Designing a minibinder against the peroxide stress protein YaaA

Target, YaaA from Pseudomonadota: MKKRIALVSCVKSKRQHAVAAAEMYTSPLFAGMRRYAERHTDAWYILSAEFGLLRPDTVISPYERTLNTMLKHERAIWAERVKQQLNDVLSAEASVVVLAGKRYRESLIPFLESKQLSVEVPMHGLSFGRQLRWLKEH

Starting binder: DEEEEDEDSQELMALWFMLIIKAAQKYSSLEGQKKFIEEEGGIILSGVFSDKKAKTMVKDLKEEVEYLAAAAAAAQ

Here is the predicted structure of the unmutated complex.
């Protein structure tokens, strides 16, 4: 049986103190993505601009970094870090659901496909409002 | 792809919920809420975002108001 894994991007809105990564991010968008991952996948991980790949139960402090303001070479460094971390957690037959914006996912999709893993991006191309509706309906 | 929104857009998220709430506070009818979104919402959004993004948000907000009205009717 293939293990189904979700990758969930962080969001800018955060708590002001150290908590488990799953509890750090306070937007309705993140809450919806977390709910989807917990209902529909066997395990999920957070794509953190500061820490790379995070387990949801890892305690972290709040931070201000975001991929959306990084230079291209900085995003490339981040992506290589995450790819190395993914090698530690992905099985050879995993299927991956990506719940992350373009800048968080753009270099990861080719990597996952090069490992011959099944990859889906359910909210690809959706405007913000349509992302929220998709999450409500699934 | 150009309409895909990133997860760091706090302005977009705040305006989205504010406009939904204001429409419901000011108008009880679906048509009134949609008119508010089209007219007053459009002006507010064009002050913050590009015209293209503001038009996309107006369209999506009108659809959301319709969705919420349908959900409220089904719950009765």
């Amino acid at each position: 049986m293939k293990k189904r894994i979700a990758l969930v991007s962080c969001v800018k809105s955060k708590r002001q103190h150290a908590v488990a990564a799953a509890e750090m991010y306070t937007s309705p968008l993140f809450a919806g993505m977390r709910r989807y991952a917990e209902r529909h996948t066997d395990a999920w991980y957070i794509l953190s601009a500061e820490f790379g790949l995070l387990r949801p139960d890892t305690v972290i402090s709040p931070y201000e970094r975001t991929l959306n303001t990084m230079l291209k070479h900085e995003r490339a460094i981040w992506a290589e870090r995450v790819k190395q971390q993914l090698n530690d957690v992905l099985s050879a037959e995993a299927s991956v659901v990506v719940l992350a914006g373009k800048r968080y996912r753009e270099s990861l999709i080719p990597f996952l496909e090069s490992k011959q893993l099944s990859v889906e991006v359910p909210m690809h191309g959706l405007s913000f409002g349509r992302q929220l509706r998709w999450l409500k309906e699934h | 792809d150009e309409e895909e929104e990133d997860e760091d857009s706090q302005e977009l998220m705040a305006l989205w919920f504010m406009l939904i709430i204001k429409a419901a506070q000011k108008y009880s009818s679906l048509e009134g809420q949609k008119k508010f979104i089209e007219e007053e919402g459009g002006i507010i959004l064009s002050g913050v975002f590009s015209d293209k993004k503001a038009k996309t948000m107006v369209k999506d907000l009108k659809e959301e108001v319709e969705y919420l009205a349908a959900a409220a009717a089904a719950a009765q």

Every structure and binding outcome described here came from computation, and none was measured in an experiment.

Round 1 introduced E7R/D8G/M13D/F17L into the starting binder, which had no reliable placement on the target and hence no contacts to assign. The set was predicted to be damaging. The variant could not be placed either, so contacts offered no explanation, and the starting binder remained the template.

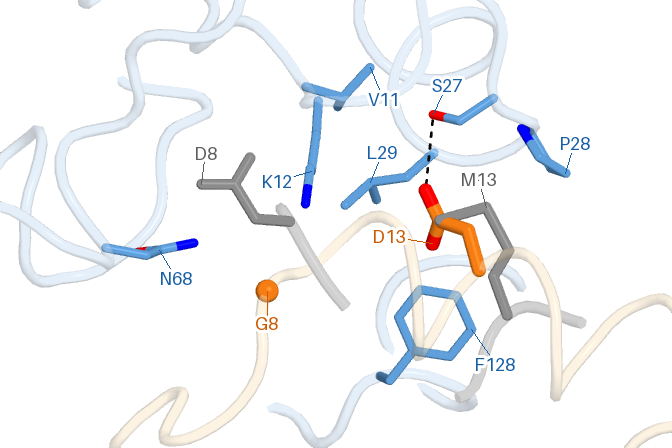
Binder mutations M13D and D8G near target K12, L29, N68 and F128, with old side chains gray, new ones orange and target residues blue. Dashes in these pictures mark polar contacts in a single prediction; only those that persist from model to model count as bonds in the text.

Round 2 tried E4D/E7P/D60K/E63L, replacing four acidic residues that had no defined partners. The prediction was again damaging. No dependable binding mode emerged to suggest a reason, and the mutations were dropped.

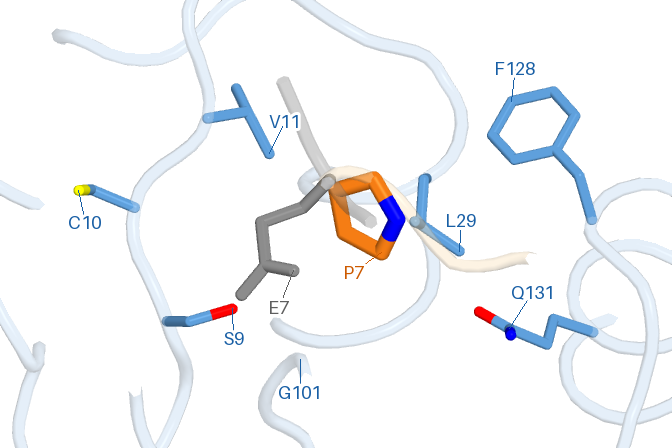
Binder mutation E7P near target V11, L29, G101 and F128.

Round 3 made E7D/Q10E/E64Y, in a loop, helix 2 and helix 4 of the still unplaced binder. This combination was predicted to be strongly advantageous and became the template. A well-defined complex appeared, with binder D7 forming a salt bridge to target R103, binder E10 lying against target K12, and binder Y64 resting on target G129 and L132. Acidic side chains plausibly suited the basic patch, while an aromatic ring could cover the helix surface left open by a glycine. No single mutation could be given the credit.

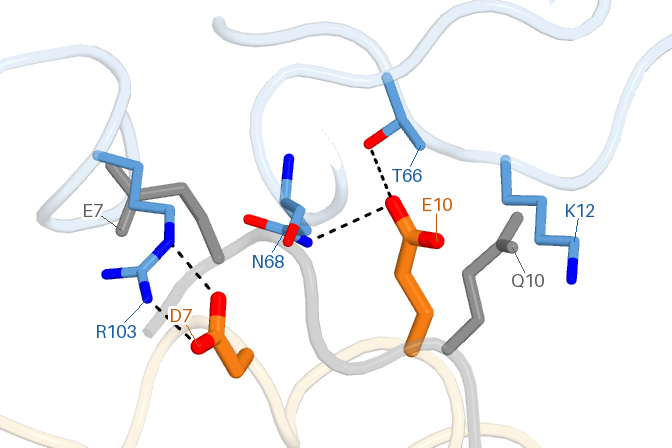
Binder mutations E7D and Q10E by target K12, N68 and R103, with the old binder superimposed on the new pose.

Round 4 tested W16F/Y67F/A71E. Binder W16 had lain on target F128, G129 and L132, binder Y67 had lain along target R133, K136 and E137, and binder A71 had no lasting partner. The mutations were predicted to be tolerated, with no real change, and the template stayed. Both phenylalanines kept their predecessors' contacts, suggesting that a plain ring sufficed at each site. Binder E71 added a salt bridge to target K136, without a net gain for the set.

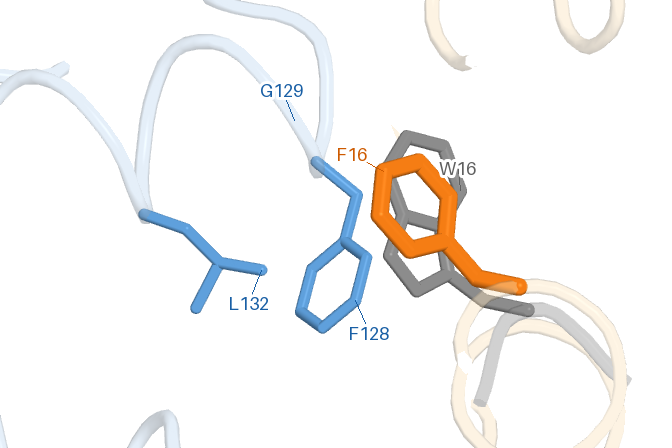
Binder mutation W16F beside target F128, G129 and L132.

In round 5 the mutations were E10K/L12Y/M13S/Y64L. Binder E10 had touched target K12, binder L12 and M13 had leaned on target F128 (M13 also on target L29), and binder Y64 had covered target G129 and L132. The result was predicted to be severely damaging. The variant lost any reliable placement, perhaps because it set a lysine beside a target lysine while reshaping much of the nonpolar contact.

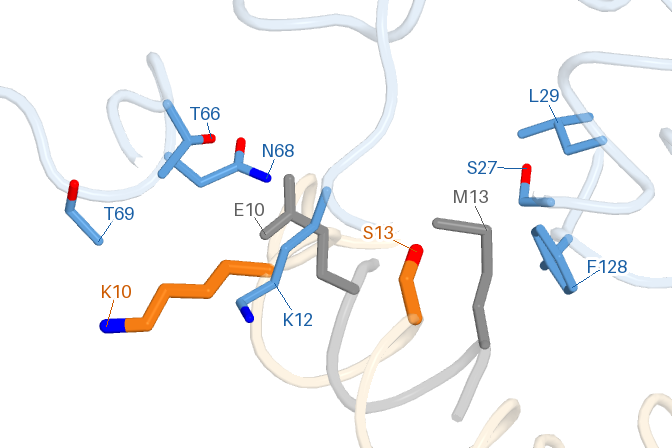
Binder mutations E10K and M13S near target K12, L29 and F128.

Round 6 combined M13Q/W16F/F17M/A71E. Binder M13, W16 and F17 had surrounded target F128, between them also reaching target P28, L29, G129 and L132, while binder A71 was unengaged. Predicted to be advantageous, this variant became the template. Binder Q13, F16 and M17 all still met target F128, and binder E71 paired with target K136. Binder D7 also gained contact with target S127 and F128, including a hydrogen bond to the latter's backbone. Since W16F and A71E had been part of a neutral set in round 4, M13Q and F17M may have mattered, possibly by letting the neighbouring loop settle differently, but neither was isolated.

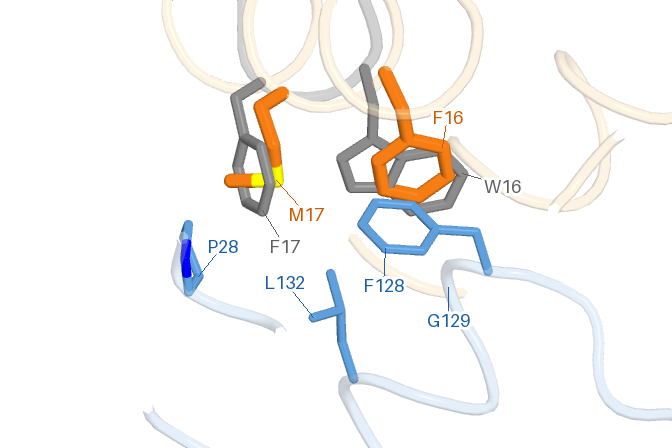
Binder mutations W16F and F17M around target P28, F128, G129 and L132.

Round 7 brought S9N/E31S/T56K/Y67F. Of the old binder residues, only Y67 had steady contacts, with target R133, K136 and E137. The set was predicted to be advantageous and was carried forward as the template. Binder F67 kept those partners, and the other new residues stayed out of the interface. Binder D6 took over from D7 against target S127 and F128, including the backbone hydrogen bond. That adjustment may have helped, although the mutated residues' own contacts did not explain the gain.

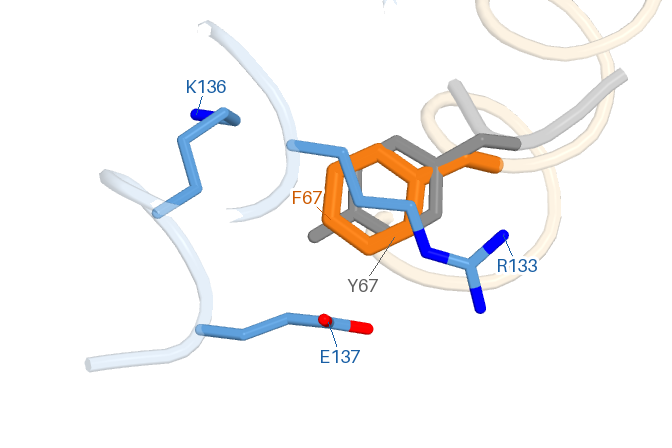
Binder mutation Y67F alongside target R133, K136 and E137.

Round 8 examined E3G/D8P/E10Q/E71A. Binder E3 had only grazed target G125, but binder D8 had hydrogen bonded through its backbone to target N68, and also to the backbone of target K102 and R103. Binder E10 had bonded to target N68 and the backbone of target K12, and binder E71 had paired with target K136. These mutations were predicted to be damaging and were discarded. The binder shifted, P8 moved onto target F128, Q10 merely rested on target K12, and the salt bridge at binder position 71 vanished. Proline has neither a backbone NH nor a carboxylate, so it probably could not take over the bonds of aspartate.

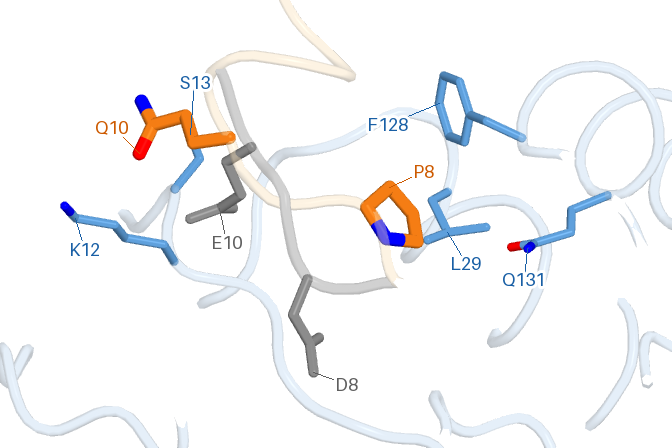
Binder mutations D8P and E10Q near target K12, L29 and F128, with the old binder superimposed on the new pose.

Round 9 applied D8E/E10W/F16Y/Y64E. Binder D8 and E10 had bonded to the target loops around N68, while binder F16 and Y64 had shared target G129 and L132. The prediction was heavily damaging, and no credible complex remained. A bulky ring in a polar site and a charge on a nonpolar patch were both plausible causes.

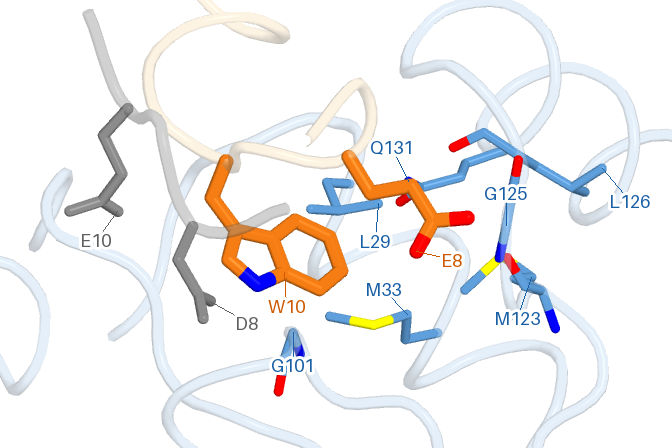
Binder mutations D8E and E10W near target L29, G101 and Q131, with the variant overlaid on the template's pose.

Round 10 made N9D/K26D/I43L/V65L, all at binder positions without steady target contacts. The set was predicted to be severely damaging. The new residues did not engage the target either, yet the binder moved. Binder E11 found hydrogen bonds to target T66 and N68, while binder D6 left target S127 and F128. An indirect effect on the loop or on helix packing was possible, but the contacts did not identify the cause.

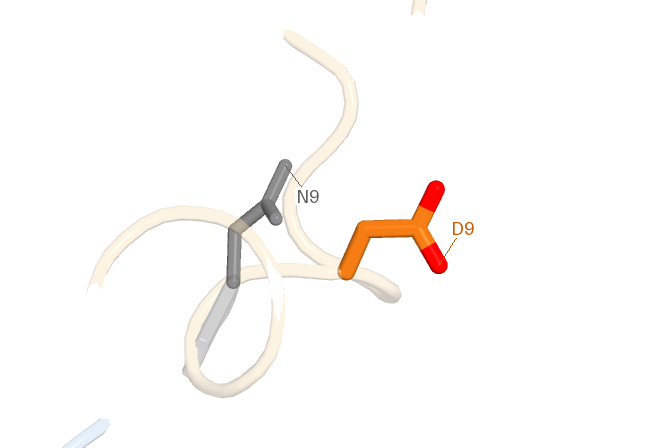
Binder mutation N9D, with no target residue near enough to be drawn.

Round 11 tried D8E/M17F/E71A. Binder D8 had bonded to target N68, K102 and R103, binder M17 had touched target P28 and F128, and binder E71 had paired with target K136. The template was kept, as the combination was predicted to be damaging. Binder E8 preserved the hydrogen bonds and added a salt bridge to target R103, and binder F17 additionally reached target L132. However, the salt bridges from binder position 71 to target K136 and from binder D7 to target R105 disappeared. Gains at one site evidently could be outweighed by losses nearby.

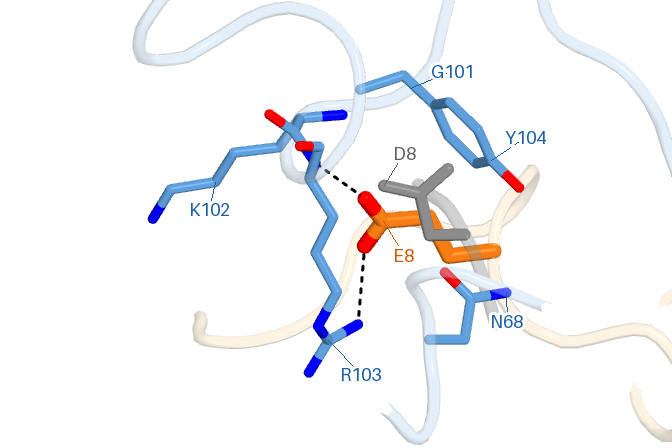
Binder mutation D8E among target N68, G101, K102 and R103.

The mutations of round 12 were E4D/D6N/E63R/F67R. Binder E4 had no steady partner, binder D6 had bonded to the backbone of target F128, binder E63 had formed a salt bridge with target R130, and binder F67 had lain along target R133, K136 and E137. The variant was predicted to be severely damaging and could no longer be placed reliably. Its new arginines would have faced a target helix already rich in positive charge, making repulsion a likely contributor.

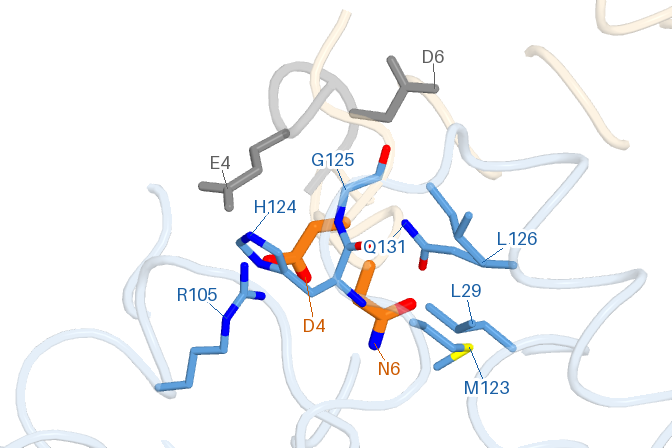
Binder mutations D6N and E4D near target R105, H124 and G125, with the variant overlaid on the template's pose.

Round 13 tested D8N/E10I/F67H/E71L. Binder D8 and E10 had hydrogen bonded around target N68, and binder F67 and E71 had both engaged target K136. A strongly damaging effect was predicted. In a shifted complex, binder N8 only brushed the target, I10 touched target K12 without hydrogen bonding, and L71 scarcely reached target K136. Binder H67 bonded to target R133, but binder D6 lost its hold. Removing three carboxylates probably weakened the match to this basic surface.

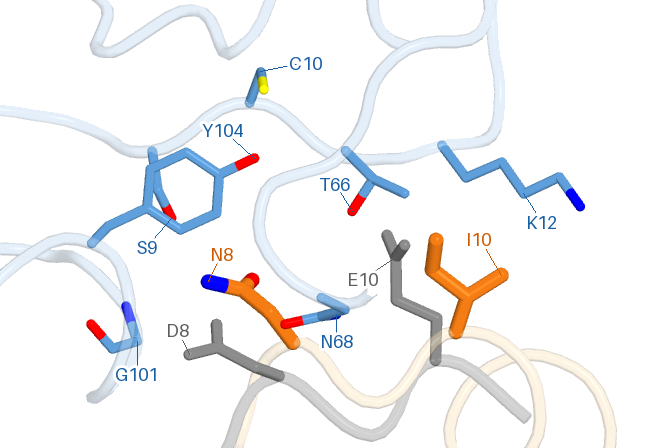
Binder mutations D8N and E10I near target K12, T66, N68 and G101.

Round 14 introduced D8N/E10G/F67N/L68Y. Binder D8 and E10 had supplied the same hydrogen bonds, binder F67 had spanned target R133 to E137, and binder L68 had leaned on target K136. This too was predicted to be strongly damaging. The binder moved and D6 again came away. Binder N8 kept only its backbone bond to target N68, binder N67 engaged only target R133, and binder G10 and Y68 made just glancing contact. As in round 13, asparagine missed the backbone of target K102 and R103, suggesting that this site preferred a carboxylate.

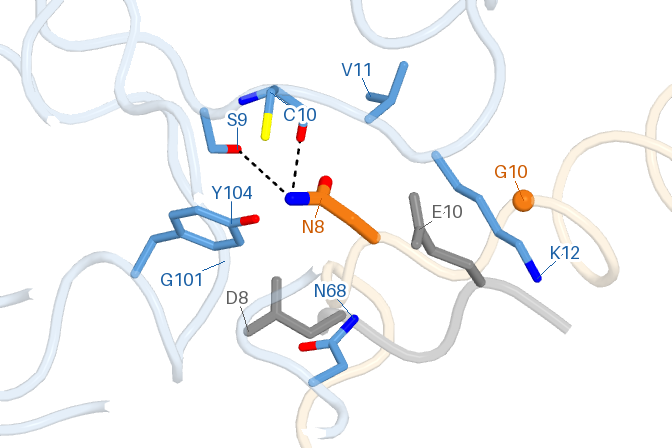
Binder mutations D8N and E10G near target V11, K12, N68 and G101.

Round 15 made D8Y/Q13Y/F16V/E63L. Binder D8 had bonded to the backbone of target K102 and R103, binder Q13 and F16 had flanked target F128, and binder E63 had paired with target R130. The outcome was predicted to be severely damaging, with no dependable complex left. Losing two acids and the ring at binder position 16 probably undermined polar and nonpolar contacts together.

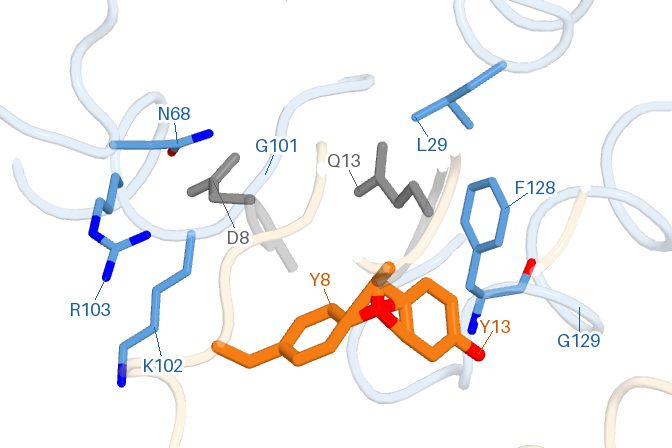
Binder mutations D8Y and Q13Y near target N68, R103 and F128, with the variant overlaid on the template's pose.

Round 16 tried D7E/F16Y/I43L/F67Y. Binder D7 had touched target G101 and paired with target R105, binder F16 had covered target F128, G129 and L132, binder I43 had no target partner, and binder F67 had lain along target R133, K136 and E137. These conservative mutations were predicted to be damaging. Binder E7 and Y67 kept the old contacts, while binder Y16 gained a hydrogen bond to the backbone of target G129 but left target L132. The hydroxyl may have suited that nonpolar patch poorly, although I43L, also present in round 10, could have contributed.

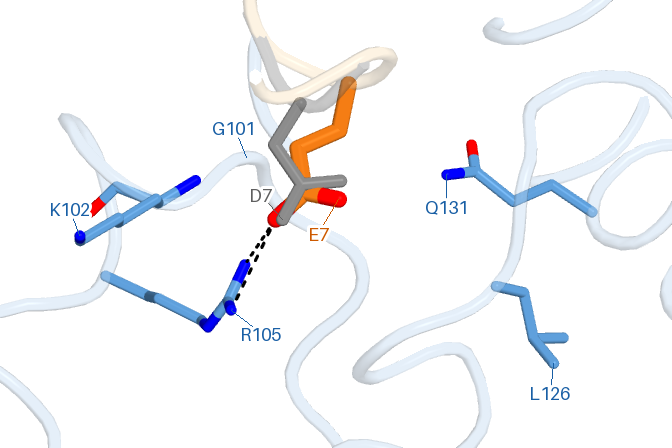
Binder mutation D7E by target G101, K102 and R105.

Round 17 combined D8Y/E10T/Q13F/L68S. Binder D8 and E10 had bonded around target N68, binder Q13 had touched target F128, and binder L68 had rested on target K136. The set was predicted to be heavily damaging. No reliable placement survived, plausibly because the binder had again lost its carboxylates at positions 8 and 10.

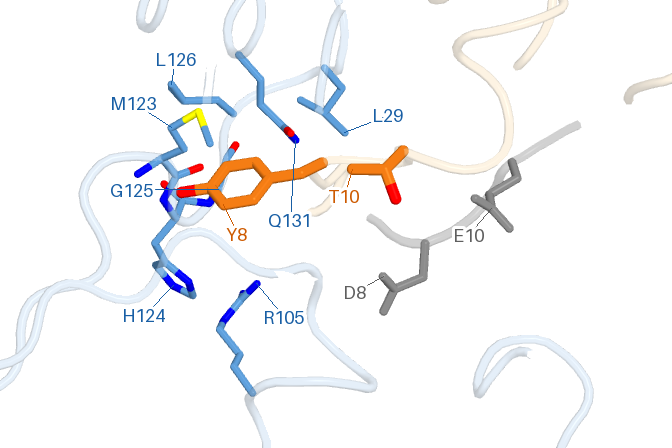
Binder mutations D8Y and E10T near target L29, R105 and G125, with the variant overlaid on the template's pose.

The best design overall was the template from round 7, which carried the mutations of rounds 3, 6 and 7. It was predicted to bind far better than the starting binder, through a confidently modelled interface.

Its sequence: DEEEEDDDNEELQALFMMLIIKAAQKYSSLSGQKKFIEEEGGIILSGVFSDKKAKKMVKDLKEYVEFLAAEAAAAQ

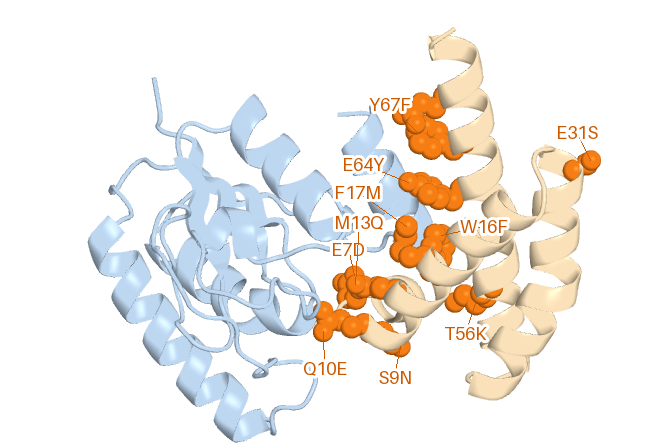
The whole final complex, with the target pale blue, the binder pale orange and side chains that differ from the start as orange spheres.

The predictions favored an acidic binder segment against the target's loops and basic residues. Binder D6 bonded to the backbone of target F128, D7 paired with target R105, D8 held the backbone of target K102 and R103, and E10 engaged target K12 and N68. They also favored a largely nonpolar cover over target F128, G129 and L132, supplied by binder L12, Q13, F16, M17 and Y64, with aromatic rings at positions 16 and 64. Along the same target helix, binder F67 and L68 provided packing, binder D60 added hydrogen bonds to target S127 and G129, and binder E63 and E71 paired with target R130 and K136.

The predictions disfavored sets that removed these carboxylates, put positive charge opposite the target's lysines and arginines, or replaced the rings with small or charged side chains. Positions away from the interface were not automatically safe to change. Because mutations always came in groups, these preferences were inferences from combinations rather than established effects of single residues.